The target is a bacterial polymer-forming cytoskeletal protein.

Target sequence: MASAEKELYVSTLIEEGSAFEGRLSFSGTAKIAGQFKGEIYTKDHVVITETAQVHAEIEAGYVTIMGALEGNIVASKKVTMMPPATFRGTVTTPSLKIEEGVVFEGASYVPKV

Starting minibinder sequence: GPKHKVEIEIEYIDDDGEPQVEIKNFEVEEVEDAFALFKRESRRAKEKYDVENVSLDIQPLDN

Here is the predicted structure of the unmutated complex.
């Protein structure tokens, strides 16, 4: 153990290659990198990484999407989508940012929360 | 009303090899119009610049 290590880090809750079906509730920033089906609830930040395949209802403060997501997002602060993300469903948030290359097909943005 | 603020950010490399940013602002009535602007402006930017990234930011207009 390195003597100088005290670190704050972002934990991955569902690792690449893992799968979960259920309800996930957490505090702080967390990553989903595997397969998830169900519901996600946090006051803070959820990150759907590039390797993730998620079918979920998500309620969060911030949502960052780089992987595949189908479902409905309600984010109280902001949603950011970056390649190679694909999104299908509804996103409700006061702020939506999308980088070029994101697949936003079969999807709706509801700007008022 | 139903109007939206739209910001399109274009990151490109200029003739001297330096990174630059161009920001374009629009107001649209429908969300679909914002996505149409995004596609149009990305195409125009790529015809004009060595583009590194284009992003779209949509927010409702203030009350």
């Amino acid at each position: 153990m390195a003597s100088a290590e005290k670190e704050l880090y972002v934990s991955t809750l569902i690792e690449e290659g893992s799968a979960f079906e259920g309800r996930l509730s957490f505090s702080g920033t967390a990553k989903i990198a595997g397969q998830f089906k169900g519901e996600i609830y946090t006051k803070d930040h959820v990150v759907i990484t590039e390797t993730a395949q998620v079918h979920a209802e998500i309620e969060a403060g911030y949502v960052t999407i780089m992987g595949a997501l189908e479902g409905n997002i309600v984010a109280s602060k902001k949603v950011t989508m970056m390649p190679p993300a694909t999104f299908r469903g509804t996103v409700t948030t006061p702020s939506l940012k999308i980088e070029e290359g994101v697949v936003f097909e079969g999807a709706s943005y509801v700007p008022k929360v | 009303g139903p109007k939206h603020k739209v910001e399109i950010e274009i990151e490109y490399i200029d003739d001297d090899g330096e990174p630059q940013v161009e920001i374009k602002n629009f107001e649209v009535e429908e969300v679909e119009d914002a996505f149409a602007l995004f596609k149009r402006e990305s195409r125009r930017a790529k015809e004009k610049y060595d583009v590194e990234n284009v992003s779209l930011d949509i927010q409702p207009l203030d009350n």

All structures and binding changes described here are computational predictions, not experimental observations.

What does Phe35Leu, in the binder's helix, do to the starting design?

Computed binding goes down. Phe35 rests against the target's Ile98 and Phe104, whereas leucine reaches only Phe104. The smaller side chain probably covers this hydrophobic patch less well. The starting design remains the template, the best so far and the basis for the next substitution.

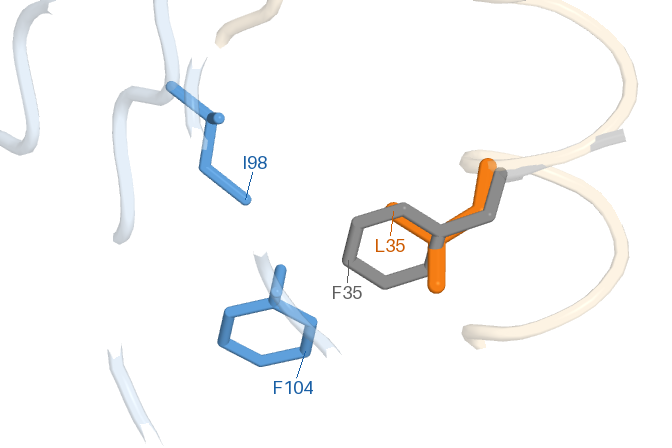
Phe35Leu beside target Ile98 and Phe104, with the old side chain gray, the new one orange and target residues blue. In every panel, a dashed line is a polar contact in that particular model; some don't hold up in repeat predictions, and the text doesn't count them.

How does Lys46Asn, farther along the helix, compare with the template?

It is strongly disfavored by the calculation. Lys46 forms a salt bridge with the target's Glu100, and the asparagine design has no reliably predicted binding arrangement. A short, neutral amide cannot replace that charge pairing, which may explain the loss.

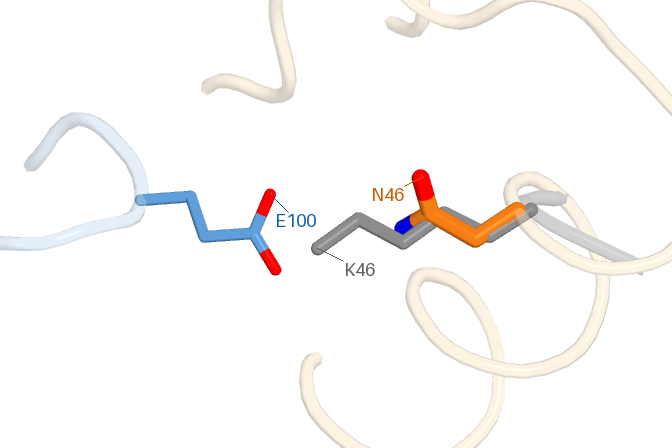
Lys46Asn overlaid on the template's pose, near target Glu100.

What happens when Ser42Asn in the helix is combined with Asp57Trp in the binder's third strand?

The design ranks far lower. In the template, Ser42 hydrogen-bonds to the target's Glu100, while Asp57 only grazes the target's Lys78, Ser95, Leu96 and Lys97. The new design cannot be placed with confidence. A disturbed hydrogen bond, the bulky indole or both could be responsible.

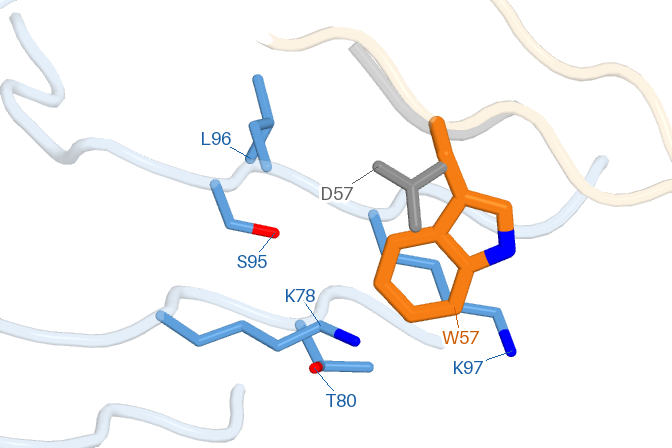
Asp57Trp on the template's pose, with target Lys78, Ser95, Leu96 and Lys97.

How does the helix substitution Phe35Glu fare?

It is computed to be highly unfavorable. The ring that lies against the target's Ile98 and Phe104 is gone, and no dependable complex emerges. Burying a carboxylate against these nonpolar side chains is likely to be costly.

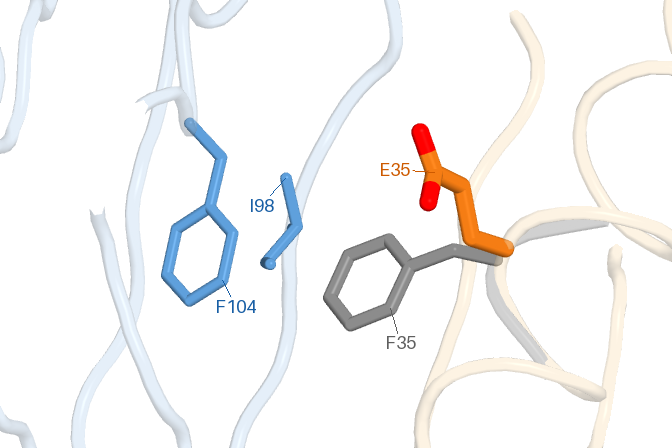
Phe35Glu on the template's pose, beside target Ile98 and Phe104.

What is the effect of His4Met in the binder's first strand?

Computed binding goes up, and this design becomes the template. His4 sits against the target's Pro111, while methionine only brushes it, so the contacts do not explain the gain.

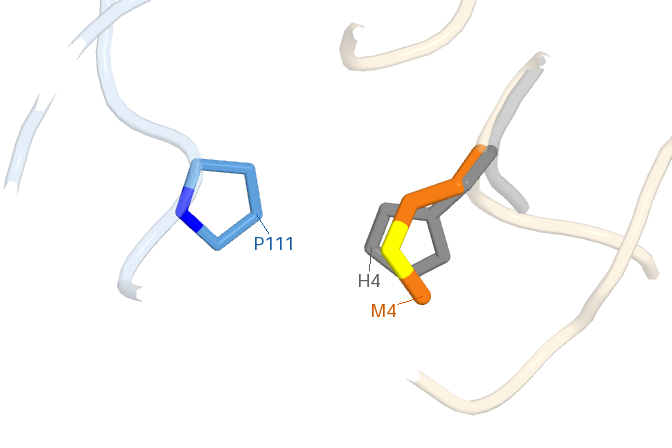
His4Met next to target Pro111.

With Met4 in place, what does Phe38Glu in the helix do?

The modelled interface deteriorates sharply. Phe38 lies against the target's Ile98 and Glu100, and with glutamate the binder's position becomes uncertain. The substitution removes a broad nonpolar surface and may also bring repulsion from Glu100.

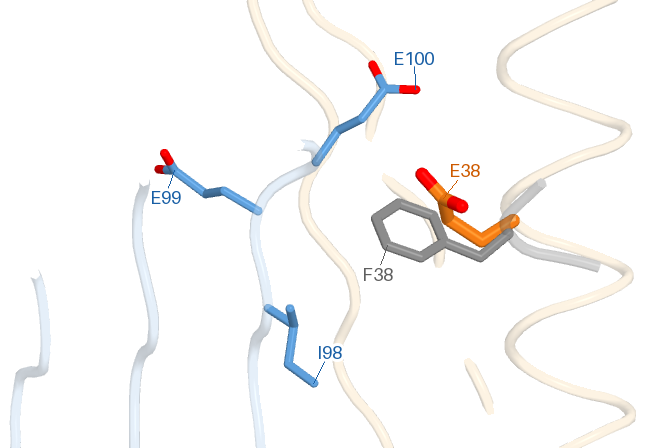
Phe38Glu on the template's pose, with target Ile98, Glu99 and Glu100.

How does Phe38Val compare with the template?

It ranks far lower. Valine is still hydrophobic, yet the design finds no convincing fit. Its short, branched side chain probably cannot span the target's Ile98 and Glu100 as the ring does.

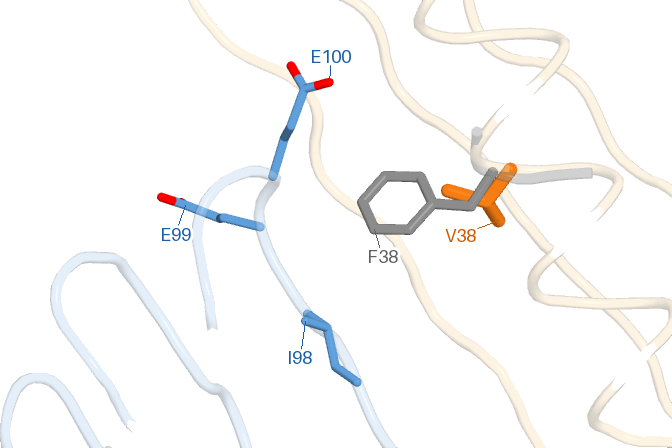
Phe38Val on the template's pose, near target Ile98, Glu99 and Glu100.

What follows from pairing Phe38Asn with Leu56Phe in the third strand?

Computed binding goes down steeply. In the template, both positions meet the target's Ile98, Phe38 through its ring and Leu56 through a backbone hydrogen bond. No trustworthy arrangement is predicted for the new design, and lost packing at position 38 cannot be separated from possible crowding at 56.

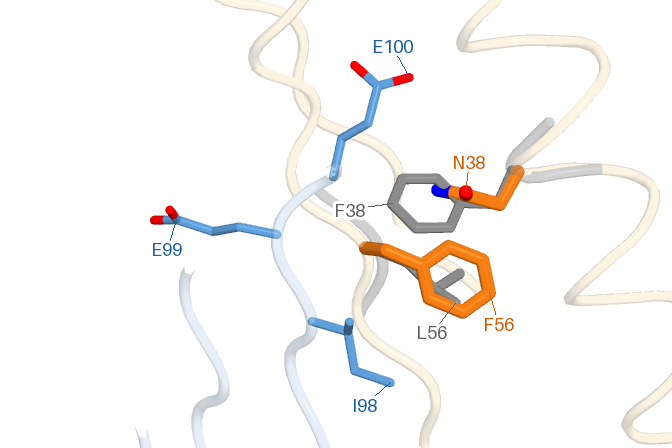
Phe38Asn and Leu56Phe on the template's pose, with target Ile98, Glu99 and Glu100.

Where does Phe38Tyr rank?

It ranks far lower than the template. Tyrosine adds only a hydroxyl to the ring that meets the target's Ile98 and Glu100, yet the binder no longer has a well-defined placement. The site may accommodate a polar group poorly at the ring's tip.

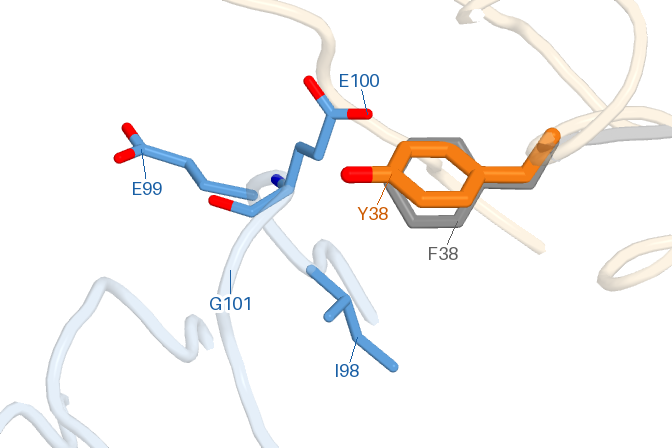
Phe38Tyr on the template's pose, beside target Ile98 through Gly101.

What do Ser55Thr and Leu56Lys, neighbors in the third strand, do together?

The pair is strongly disfavored by the calculation. The template's Ser55 touches target Glu99 and its Leu56 backbone pairs with target Ile98, but the new design's contacts cannot be assigned reliably. Lysine may put a charge into nonpolar surroundings, although neither substitution is tested alone.

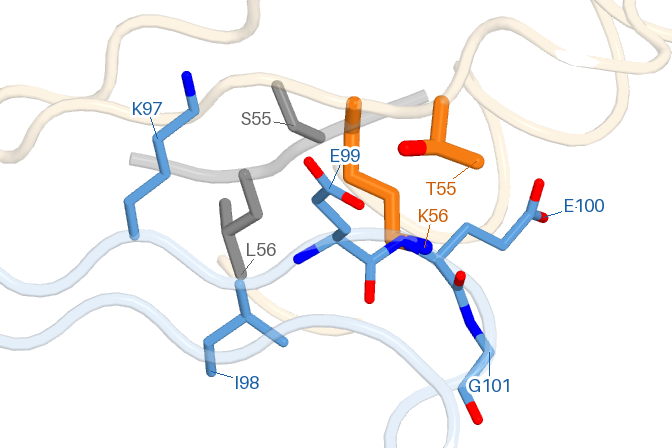
Ser55Thr and Leu56Lys on the template's pose, along target Lys97 through Gly101.

How does Leu56Val fare?

The modelled interface improves, and Val56 joins the template. Valine keeps the backbone hydrogen bond to the target's Ile98 and adds packing against that residue. Elsewhere, binder Val31 gains contact with target Pro111, and binder Asp57 gains a hydrogen bond to target Ser95. Beta-branched residues suit strands, so valine may also steady the pairing between the two proteins.

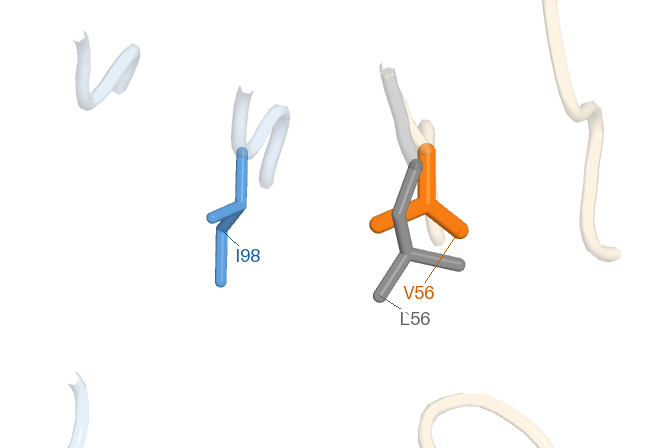
Leu56Val beside target Ile98.

What happens when Met4His in the first strand accompanies Asp57Leu in the third?

The combination is computed to be favorable, and both substitutions are carried forward. Met4 only skims the target's Pro111, whereas His4 lies against target Val110 and hydrogen-bonds to its backbone. Position 57 trades a salt bridge with target Lys78 and a hydrogen bond with Ser95 for packing against Lys97, whose long hydrocarbon stem plausibly suits leucine.

The binder's helix also changes partners on the target: Val31 moves from Tyr109 and Pro111 to Val110, and Phe35 exchanges Phe104 for Ser108. The earlier preference for Met4 over histidine hints that Leu57 helps, but no design isolates its contribution.

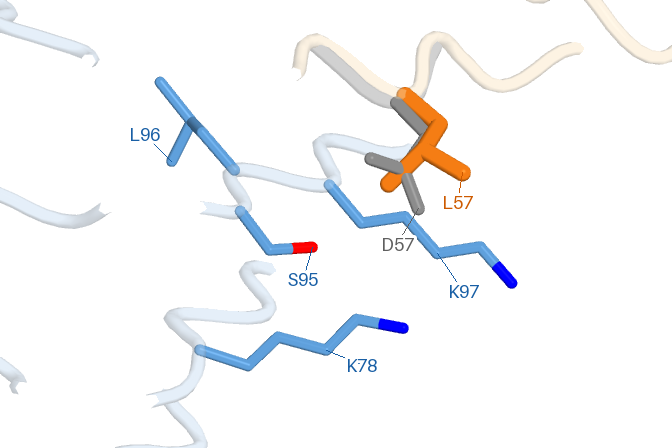
Asp57Leu with target Lys78, Ser95, Leu96 and Lys97.

What does Leu57Ile do to this template?

Computed binding goes down. Both isomers touch the target's Lys97, so that contact does not explain the difference. Farther away, binder His4 and Val31 lose their hold on target Val110, while Val31 and Ile58 pick up target Tyr109 and Phe35 regains target Phe104. Branching nearer the backbone may alter how the binder sits.

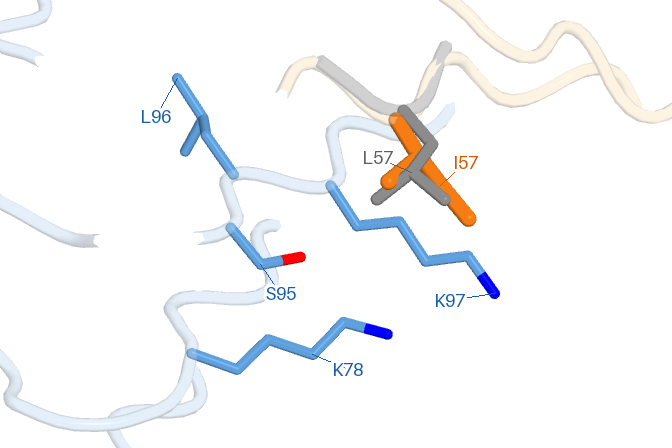
Leu57Ile with target Lys78, Ser95, Leu96 and Lys97.

How do the helix substitutions Val31Thr and Phe38Trp perform together?

The design ranks lower. Thr31 keeps valine's contact with the target's Val110 and adds hydrogen bonds to Ser108, while Trp38 covers target Ile98, Glu99 and Glu100 as phenylalanine does. Binder Phe35 shifts from target Ser108 to Phe104. The new bonds may not repay the cost of burying a hydroxyl, or the larger ring may fit less well.

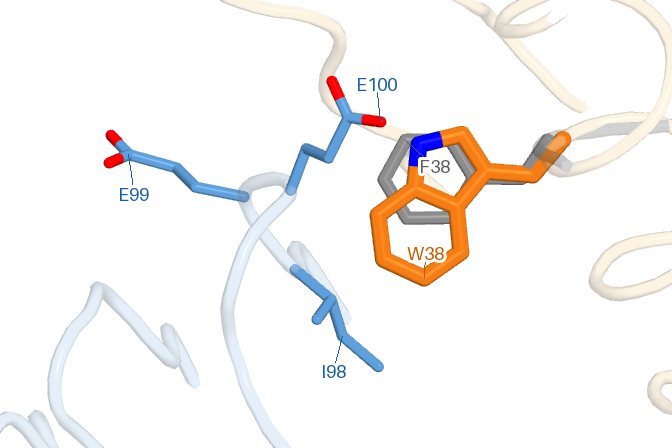
Phe38Trp beside target Ile98, Glu99 and Glu100.

What is the effect of Phe35Tyr?

The modelled interface deteriorates. Phe35 contacts the target's Ile98 and Ser108, but tyrosine meets Phe104 instead, and binder His4 loses its hydrogen bond to target Val110. As with leucine here, the decline accompanies a loss of contact with Ile98, which suggests that this contact matters.

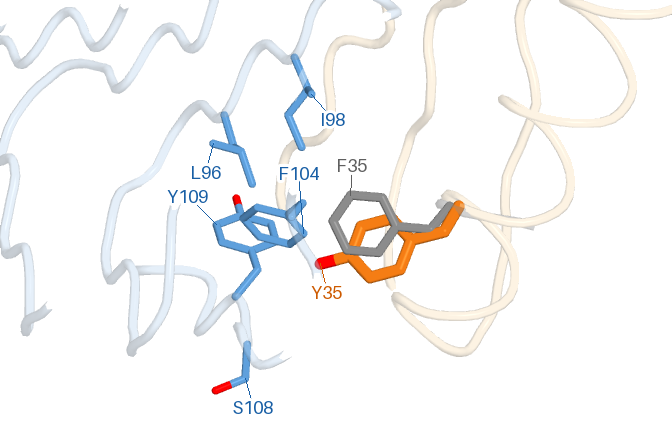
Phe35Tyr among target Leu96, Ile98, Phe104, Ser108 and Tyr109.

What comes of Ser55Glu in the third strand together with Asp62His in a binder loop?

The pair is computed to be very unfavorable. Ser55 touches the target's Glu99. Glutamate keeps that contact and adds a salt bridge to target Lys97, but brings its negative charge close to that of Glu99. Binder His4 and Val31 also slip from target Val110 to Pro111 and Tyr109, respectively. Position 62 has no consistent target contact in either form, so repulsion is a plausible cause, though His62 may contribute.

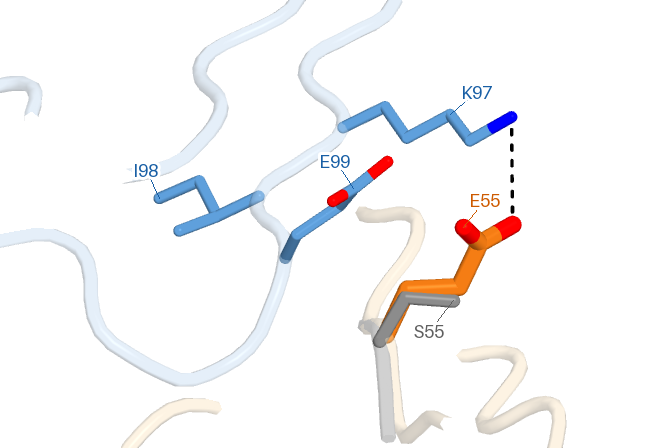
Ser55Glu with target Lys97, Ile98 and Glu99.

How does Phe38Ile in the helix fare?

Computed binding goes down sharply. The template's ring spans the target's Ile98, Glu99 and Glu100, whereas the isoleucine design cannot be positioned reliably. As with valine, a branched aliphatic side chain seems a poor replacement for a flat aromatic face.

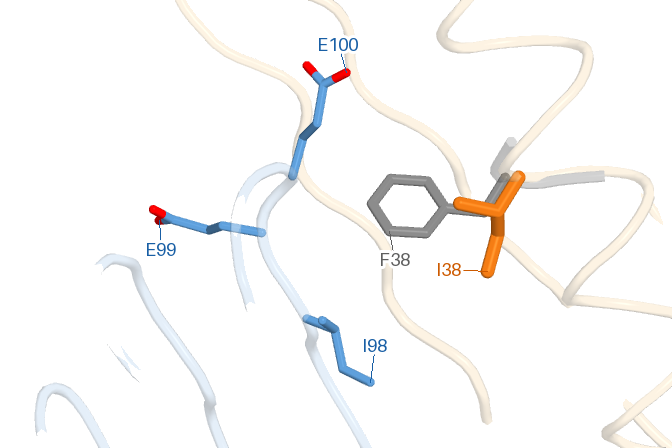
Phe38Ile on the template's pose, near target Ile98, Glu99 and Glu100.

The best design overall carries Leu56Val and Asp57Leu, with histidine back at position 4, and ranks far higher than the start in predicted binding.

Its sequence is: GPKHKVEIEIEYIDDDGEPQVEIKNFEVEEVEDAFALFKRESRRAKEKYDVENVSVLIQPLDN

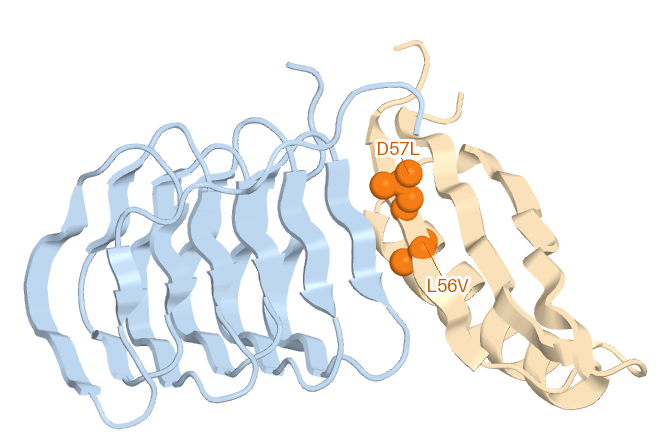
The final complex, with the target pale blue, the binder pale orange and side chains that differ from the start as orange spheres.

For this target, the predictions favor a binder strand that pairs with the target's backbone, with binder Val54, Val56 and Ile58 hydrogen-bonded to target Glu100, Ile98 and Leu96, respectively. Along that strand they favor a small serine at 55, a compact valine at 56 and, in combination with His4, leucine at 57 against target Lys97. On the helix they favor phenylalanine at both 35 and 38, covering target Ile98, along with a hydrogen-bonding Ser42 and a positive Lys46 facing target Glu100. Binder His4, Val31 and Pro60 complete the modelled interface along the target's loop from Val110 to Lys112.

The predictions weigh against smaller, acidic or hydroxyl-bearing replacements for either phenylalanine, asparagine in place of Lys46, and isoleucine at 57. Lysine or phenylalanine at 56 and glutamate at 55 also look unfavorable, although that evidence comes only from paired substitutions.